# Fitting a minibinder to a Lactobacillus S-layer protein

A protein surface rich in lysine and arginine poses a chemical problem: its charged and polar groups are well served by water, and a binder must compensate for the water it displaces. The site considered here, on the S-layer protein C-terminal domain-containing protein of Lactobacillus acetotolerans, mixes such side chains with tyrosines, asparagines and a few small nonpolar residues.

Target sequence: MKANNFTKVAYPDLANSELSPNAKQDSNKAFTVKALKHNAYLYNQEGKRANKVILNLNSKVKTYGTKTINGRKFYVADNNYYIAAGNIDATKRKLTHNAYVYSQYGNRLGRKVVKQYQVVGTYGDPVGIHGKSYYIIGSGRYLKRANFETR

Starting minibinder: MEEIRKALEEVKTMDPYTAMAVLDVLNGIVMAEVKDEKEKEDLVLIITDLQDYFLDKIEDMEEEEMLENQ

Backbone model:
Amino acid sequence: MKANNFTKVAYPDLANSELSPNAKQDSNKAFTVKALKHNAYLYNQEGKRANKVILNLNSKVKTYGTKTINGRKFYVADNNYYIAAGNIDATKRKLTHNAYVYSQYGNRLGRKVVKQYQVVGTYGDPVGIHGKSYYIIGSGRYLKRANFETR
Amino acid sequence: MEEIRKALEEVKTMDPYTAMAVLDVLNGIVMAEVKDEKEKEDLVLIITDLQDYFLDKIEDMEEEEMLENQ
């Protein structure tokens, strides 16, 4: 929590860089810039998909705090849009088996092993890479979904 | 130690579901009882290779079964 307080004021002057006397009030609203850790949809105030737009992984977005809608946590974005928090914040998941780490291309990253029963953070829903499902665990780092399932 | 390696060779001929159950047990044994860090690391890599292989096979078998039941 405390680390995020410093980022909330990192961009107070974005609208002021225009030096416009009629700058909108939203340009002075406190925000924190967050990077998406997963592709993300835009949601409306009812917690439903607002449109067909998909924001890409690694995009930077302005956020204005969080809100829970129908039991689901969202970040508040511009223009009354909402972004599911799981695409920004990690969800803790425990491995059921040893797992290699893979790249976004499905290539094994050396000999790194995440061990059985370790808890890791994952972002968003599993993604498909060459016919197998993976969770994103960080920039360019993926674990196979199967390594989190009981078999 | 040779018992673990022998078991890892025998796993290669098991059906994938049995293999995964045995590999989970063997991993627990390696982590709890192997004290030499180099040997532990080597055994973990062998186990991880086999788990990765058998999990891929299980996913393929389950996908094929699902398609046949449509």
């Amino acid at each position: 929590m405390k680390a995020n307080n410093f980022t909330k004021v990192a961009y107070p002057d974005l609208a002021n860089s225009e030096l416009s006397p009629n700058a909108k009030q939203d340009s002075n609203k406190a925000f924190t810039v967050k990077a998406l850790k997963h592709n993300a949809y835009l949601y409306n105030q009812e917690g439903k998909r607002a449109n067909k737009v998909i924001l890409n992984l690694n995009s930077k977005v302005k956020t204005y705090g969080t809100k829970t809608i129908n039991g689901r946590k969202f970040y508040v974005a511009d223009n009354n849009y909402y972004i599911a928090a799981g695409n920004i914040d990690a969800t803790k998941r425990k491995l059921t088996h040893n797992a290699y780490v893979y790249s976004q291309y499905g290539n094994r990253l050396g000999r790194k092993v995440v061990k059985q029963y370790q808890v890791v953070g994952t972002y968003g829903d599993p993604v498909g890479i060459h016919g197998k499902s993976y969770y994103i665990i960080g920039s360019g780092r993926y674990l196979k979904r199967a390594n989190f399932e009981t078999r | 130690m040779e018992e673990i390696r022998k078991a890892l060779e025998e796993v290669k001929t098991m059906d994938p579901y049995t293999a995964m159950a045995v590999l989970d047990v063997l991993n627990g044994i390696v982590m709890a009882e192997v004290k030499d860090e180099k040997e532990k690391e080597d055994l973990v890599l062998i186990i991880t290779d086999l788990q990765d292989y058998f999990l891929d096979k299980i996913e393929d078998m389950e996908e094929e079964e699902m398609l046949e039941n449509q």

All structures and effects described here come from computational prediction, not from measurement.

The 70-residue binder meets the target with its second and third helices. Residues numbered up to 70 below belong to the binder, and higher numbers to the target. Each candidate is made from, and compared with, the baseline, meaning the best design so far.

## 1. p.Glu63Lys

Glu63, on binder helix 3, has no stable contact with the target. The p.Glu63Lys variant is predicted to bind better and becomes the baseline. Lys63 hydrogen-bonds to the backbone of target Gly131, while binder Glu59 now packs against Lys132 and bonds to the Ser133 backbone. Lysine can donate a hydrogen bond where glutamate cannot, which may explain the gain.

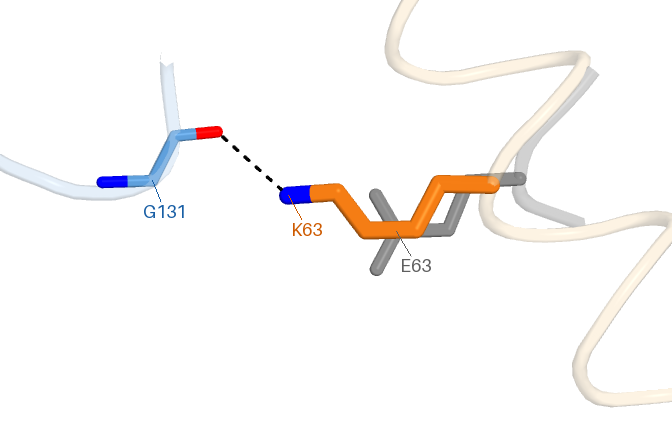
The p.Glu63Lys mutation beside Gly131, with the old side chain gray, the new one orange and the target blue. These views use one predicted model apiece and draw its polar contacts as dashes; the discussion ignores those that don't recur across predictions.

## 2. p.Thr48Ile + p.Asp52Thr

On helix 3, Thr48 hydrogen-bonds to target Asn98 and lies against Asn98, Ala99, Tyr100 and Val113. Asp52 rests on Tyr100, bonds to Tyr102 and forms a salt bridge with Lys144. Following both mutations, predicted binding is about as strong as before, so the baseline stands. Ile48 keeps most of the packing without the hydrogen bond, Thr52 only grazes its partners, and binder Asn27 and Gln51 each lose a hydrogen bond. Added nonpolar surface may offset the polar losses, but the two effects cannot be separated.

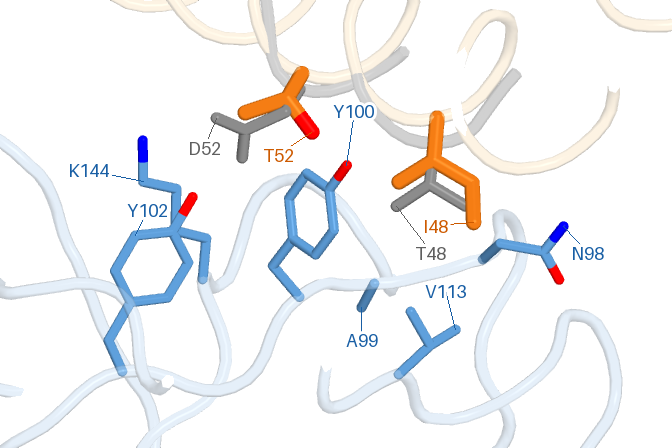
The p.Thr48Ile + p.Asp52Thr pair with target Asn98, Ala99, Tyr100, Tyr102, Val113 and Lys144.

## 3. p.Glu65Gly

Glu65, late in helix 3, makes no lasting target contact. Applied to the baseline, p.Glu65Gly is neutral in the model and is not retained. Glycine makes no contact either, suggesting that this position lies outside the interface.

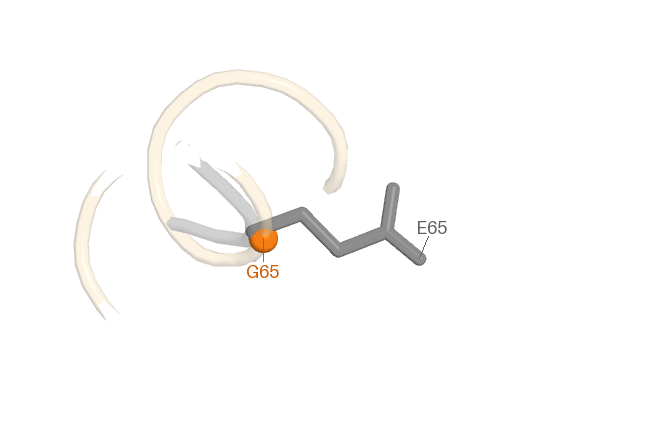
The p.Glu65Gly mutation, with no target residue near enough to draw.

## 4. p.Gln51Glu

Gln51, on helix 3, hydrogen-bonds to the backbone of target Asn98. Introducing p.Gln51Glu increases predicted affinity, and the baseline adopts it. Glu51 keeps that bond, while binder Asp24 loses its bond to His97. The contacts alone do not explain the gain; a negative charge of nearly unchanged shape may simply suit this basic surface.

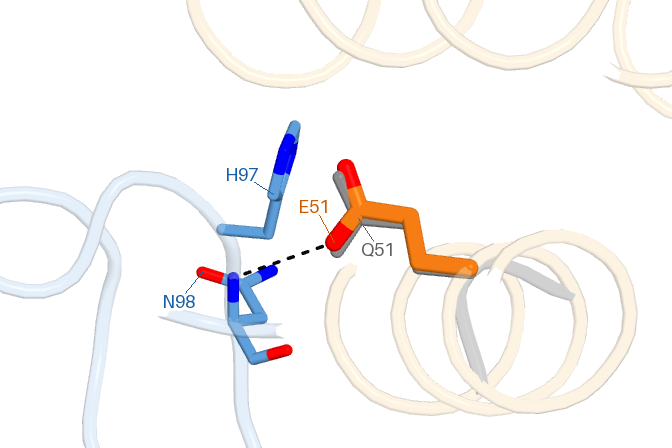
The p.Gln51Glu mutation beside target His97 and Asn98.

## 5. p.Asp52Glu + p.Leu55Met

Asp52 engages target Tyr100, Tyr102 and Lys144, and Leu55, a helical turn away, lies against His97, Ala146 and Asn147. With both mutations, the binder is expected to bind less tightly, so neither is kept. Glu52 preserves the aspartate's contacts and adds a bond to Asn147, which Met55 no longer touches. Contacts around Lys132 and Ser133 also rearrange. The longer, more flexible side chains may fit less well, though neither can be blamed alone.

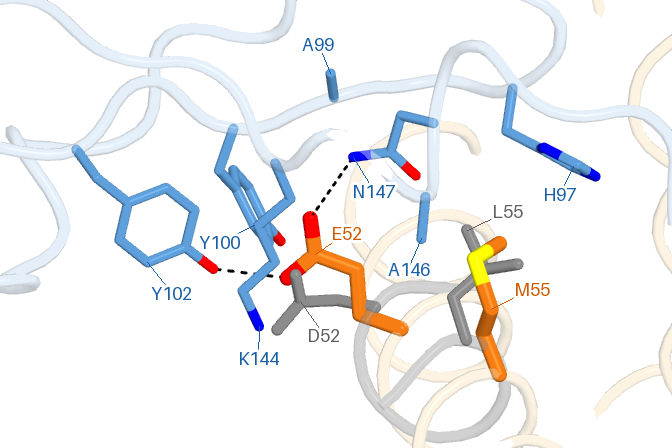
The p.Asp52Glu + p.Leu55Met pair with target residues including His97, Tyr100, Tyr102, Lys144, Ala146 and Asn147.

## 6. p.Tyr17Ile

Tyr17, on helix 2, only brushes target Arg151. The p.Tyr17Ile variant brings no predicted gain or loss, and tyrosine stays. Ile17 has no stable contact, and binder Leu45 picks up a backbone hydrogen bond to Tyr100. The ring apparently contributes little in this baseline.

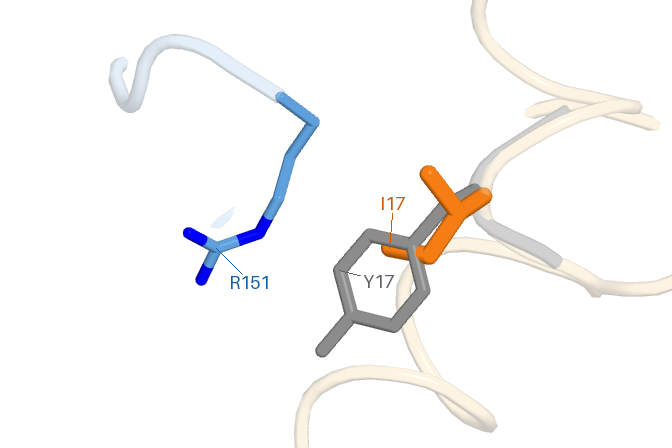
The p.Tyr17Ile mutation near target Arg151.

## 7. p.Leu55Tyr

Leu55 sits against target His97, Ala146 and Asn147. Following p.Leu55Tyr, modelled binding is much weaker, and the candidate is discarded. Tyr55 lies on Ala146 and Arg151 instead. Despite some new contacts elsewhere, binder Thr48, Glu51 and Asp52 lose contacts with Ala99, Asn98 and Tyr100, respectively. The large ring probably keeps the middle of the helix from seating closely.

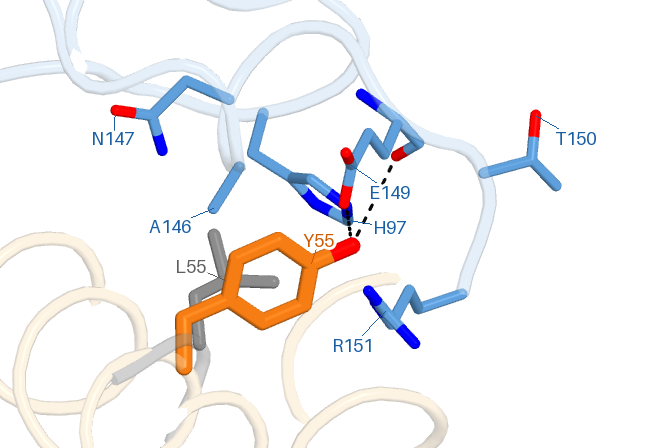
The p.Leu55Tyr mutation with target residues including His97, Ala146, Asn147 and Arg151.

## 8. p.Asp60Asn

Asp60, on helix 3, forms a salt bridge with target Lys132. Applied to the baseline, p.Asp60Asn disfavors predicted binding and is rejected. Asn60 offers Lys132 only a hydrogen bond. Binder Asp56 trades its packing and backbone bond there for a salt bridge, and Asp52 loses its packing on Tyr100. Since amide and acid are similar in size, the missing charge is the likely cause.

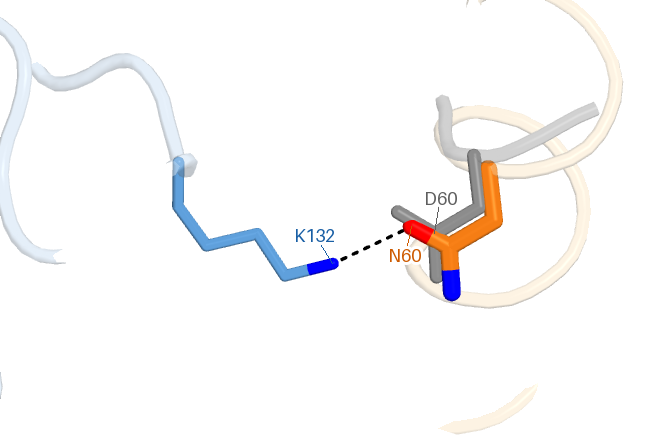
The p.Asp60Asn mutation beside target Lys132.

## 9. p.Glu51Lys

Glu51 holds the hydrogen bond to the backbone of target Asn98. Introducing p.Glu51Lys sharply decreases computed affinity, so glutamate remains. Lys51 abandons Asn98 to bond with and lie against His97. The order at this position, glutamate above glutamine above lysine, suggests a preference for negative charge.

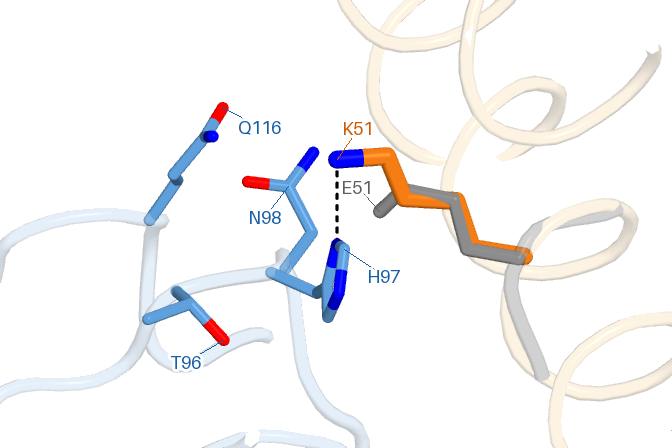
The p.Glu51Lys mutation among target Thr96, His97, Asn98 and Gln116.

## 10. p.Ile58Asp

Ile58, on helix 3, packs against target Arg151. With p.Ile58Asp, the binder is expected to bind far less tightly, and the baseline is unchanged. Asp58 does form a salt bridge with Arg151, but that seems a poor exchange for nonpolar packing. Arginine offers a hydrocarbon stem and a flat face as well as a charge, and an acid is costly to strip of water.

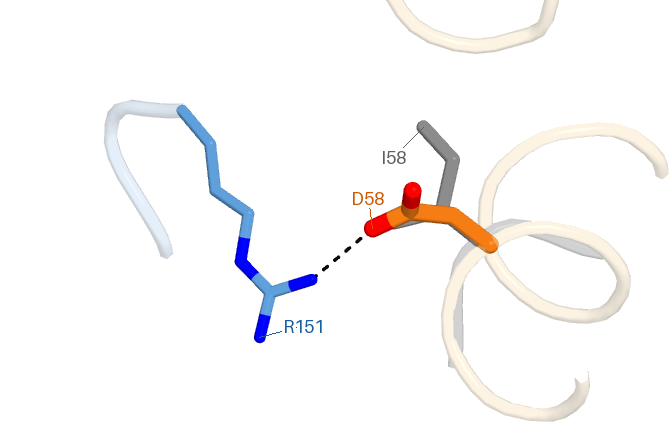
The p.Ile58Asp mutation beside target Arg151.

## 11. p.Leu55Asn

Leu55 contacts target His97, Ala146 and Asn147. The p.Leu55Asn variant is predicted to bind about equally well and is not adopted. Asn55 stays against Ala146 and hydrogen-bonds to Asn147 and Arg151, while binder Leu45 gains a backbone bond to Tyr100. Set beside the tyrosine result, this suggests that compact size matters more here than hydrophobicity.

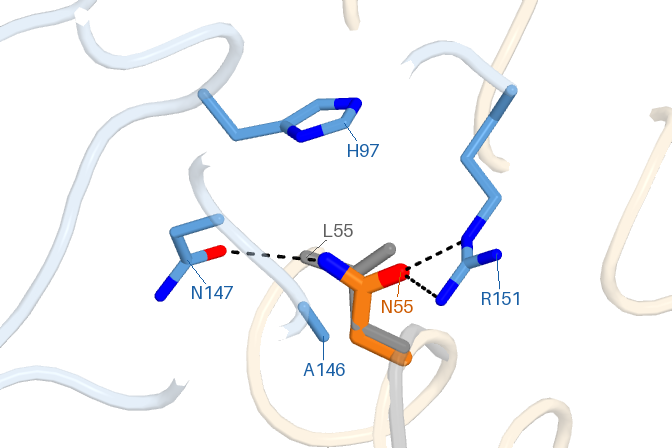
The p.Leu55Asn mutation with target His97, Ala146, Asn147 and Arg151.

## 12. p.Asp56Asn

Asp56, on helix 3, forms a salt bridge with target Lys144, and meets Lys132 through packing and a backbone hydrogen bond. Following p.Asp56Asn, predicted binding is far weaker, and the mutation is dropped. The model cannot place this binder reliably, so no new contacts can be assigned. A negative charge between the lysines plausibly helps anchor the helix.

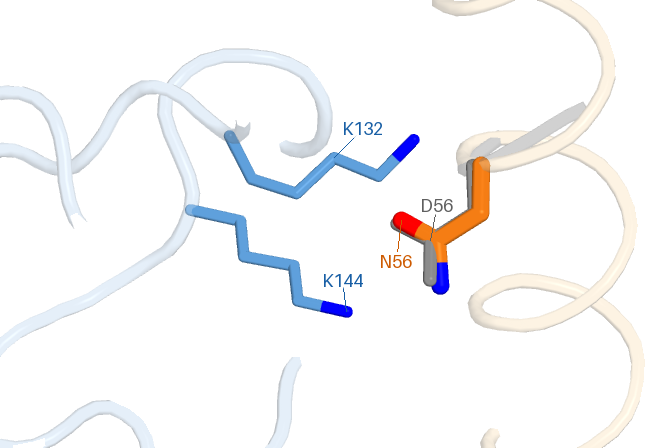
The p.Asp56Asn variant laid onto the baseline pose, beside target Lys132 and Lys144.

## 13. p.Asp52Ile + p.Ile58His

Asp52 meets target Tyr100, Tyr102 and Lys144, while Ile58 rests on Arg151. Applied together, the mutations strongly disfavor modelled binding and are set aside. The binder docks differently, with Ile52 against Lys112, Val113 and Val114, and His58 without a stable partner. Either mutation, or both, may have unsettled the original arrangement.

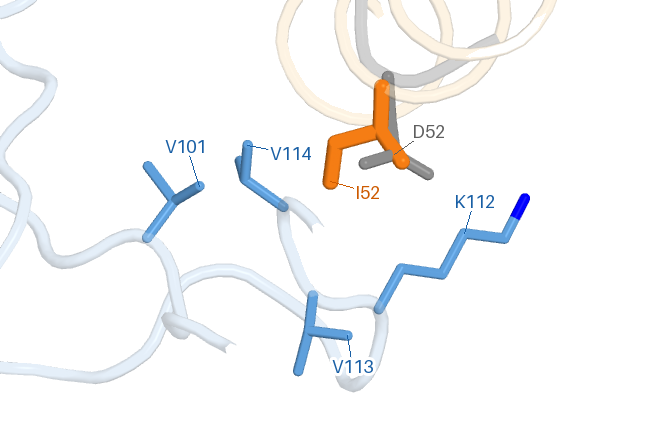
The p.Asp52Ile mutation near target Val101, Lys112, Val113 and Val114, with the old binder laid onto the new pose.

## 14. p.Asn27His

Asn27, on helix 2, hydrogen-bonds to target Asn98 and Gln116. Introducing p.Asn27His greatly lowers predicted affinity, so asparagine stays. The binder shifts to another pose, in which His27 merely grazes Arg108. The bulkier ring probably cannot reproduce the small amide's bonding geometry.

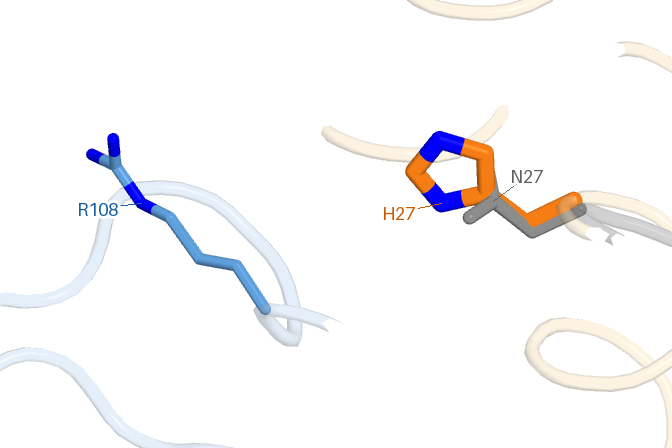
The p.Asn27His mutation near target Arg108, with the old binder laid onto the new pose.

## 15. p.Thr48Leu

Thr48 bonds to target Asn98 and nestles against Asn98, Ala99, Tyr100 and Val113. With p.Thr48Leu, the binder is expected to bind much less tightly, and the candidate is rejected. No dependable pose emerges. Isoleucine also lacks the hydroxyl yet was tolerated alongside Thr52, so shape is the likelier explanation: threonine and isoleucine branch at the beta carbon, whereas leucine branches farther out.

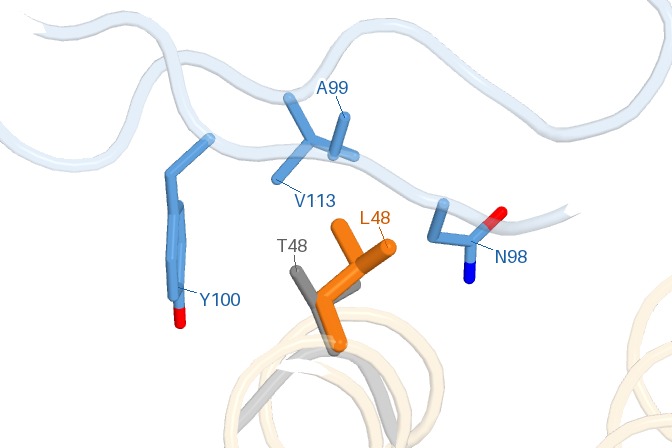
The p.Thr48Leu variant laid onto the baseline pose, with target Asn98, Ala99, Tyr100 and Val113.

## 16. p.Leu45Ile

Leu45, on helix 3, lies against target Arg111. The p.Leu45Ile variant shows no clear change in predicted binding, and leucine is retained. Ile45 only skims Tyr100, Arg111 and Val113, implying that close packing here adds little.

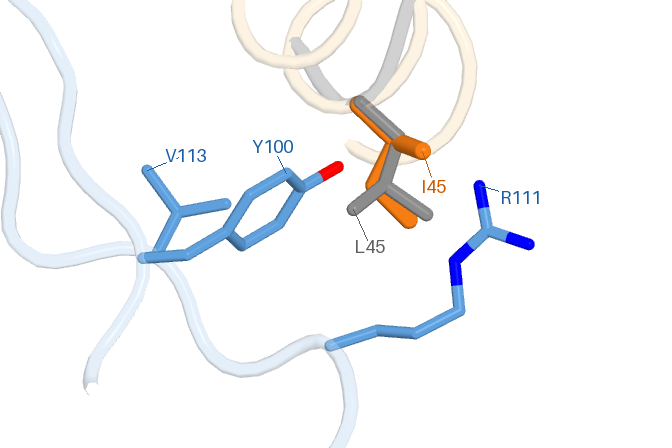
The p.Leu45Ile mutation near target Tyr100, Arg111 and Val113.

## 17. p.Met20Ile + p.Ala21Arg

On helix 2, Met20 packs against target His97, and Ala21 has no stable contact. Following both mutations, the binder is predicted to bind more strongly and becomes the baseline. Ile20, Arg21 and binder Tyr17 all pack on Arg151, and Arg21 also hydrogen-bonds to its backbone. Binder Asp24 regains its bond to His97 and packs on Gln116. Enclosing Arg151 plausibly outweighs the like charges, although neither mutation can be credited alone.

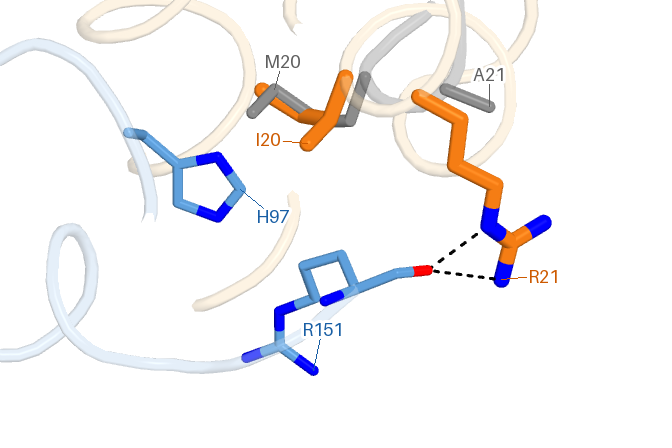
The p.Met20Ile + p.Ala21Arg pair with target His97 and Arg151.

## 18. p.Ile20Val

Ile20 rests on target Arg151. Applied to the baseline, p.Ile20Val leaves computed binding about the same and is not carried forward. Val20 touches both His97 and Arg151, so the smaller branched side chain appears sufficient.

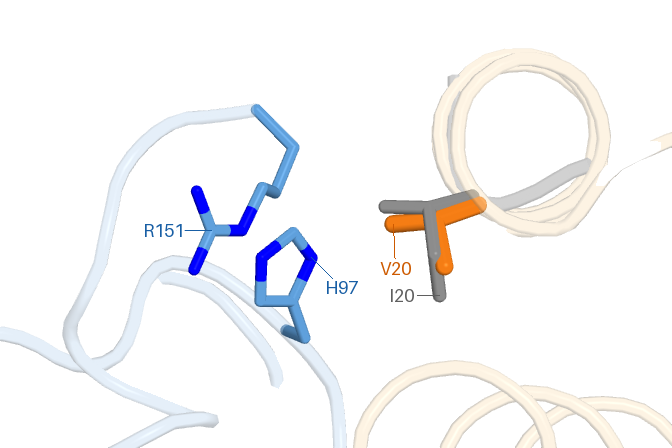
The p.Ile20Val mutation with target His97 and Arg151.

## The resulting design

Candidate 17 is the best overall, carrying p.Met20Ile + p.Ala21Arg + p.Gln51Glu + p.Glu63Lys. It is predicted to bind far better than the starting design, with a confidently modelled interface.

Final sequence: MEEIRKALEEVKTMDPYTAIRVLDVLNGIVMAEVKDEKEKEDLVLIITDLEDYFLDKIEDMEKEEMLENQ

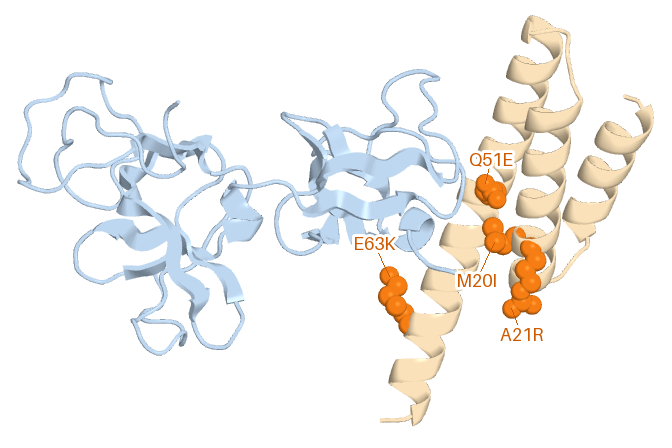
The final complex, with the target pale blue, the binder pale orange and the side chains that differ from the start as orange spheres.

## What this target asks of a binder

The predictions favor well-placed acids along binder helix 3: Glu51 near target His97 and Asn98, Asp56 between Lys132 and Lys144, and Asp60 at Lys132. Binder Asp49, Asp52 and Glu62 also form salt bridges, but none is tested alone.

At the center, they favor compact side chains: Asn27 bonding to target Asn98 and Gln116, threonine or perhaps isoleucine at 48, and leucine or asparagine at 55. Around target Arg151 they favor packing, from Ile58 and from isoleucine or valine at 20 together with Arg21. Positive residues can serve where they reach the target's backbone, as Arg21 and Lys63 do. Binder positions 17, 45 and 65 tolerate the substitutions tried.

The changes to avoid, on these predictions, are neutralizing Asp56 or Asp60, reversing the charge at 51, placing histidine at 27, leucine at 48 or tyrosine at 55, and trading the packing of Ile58 for a salt bridge.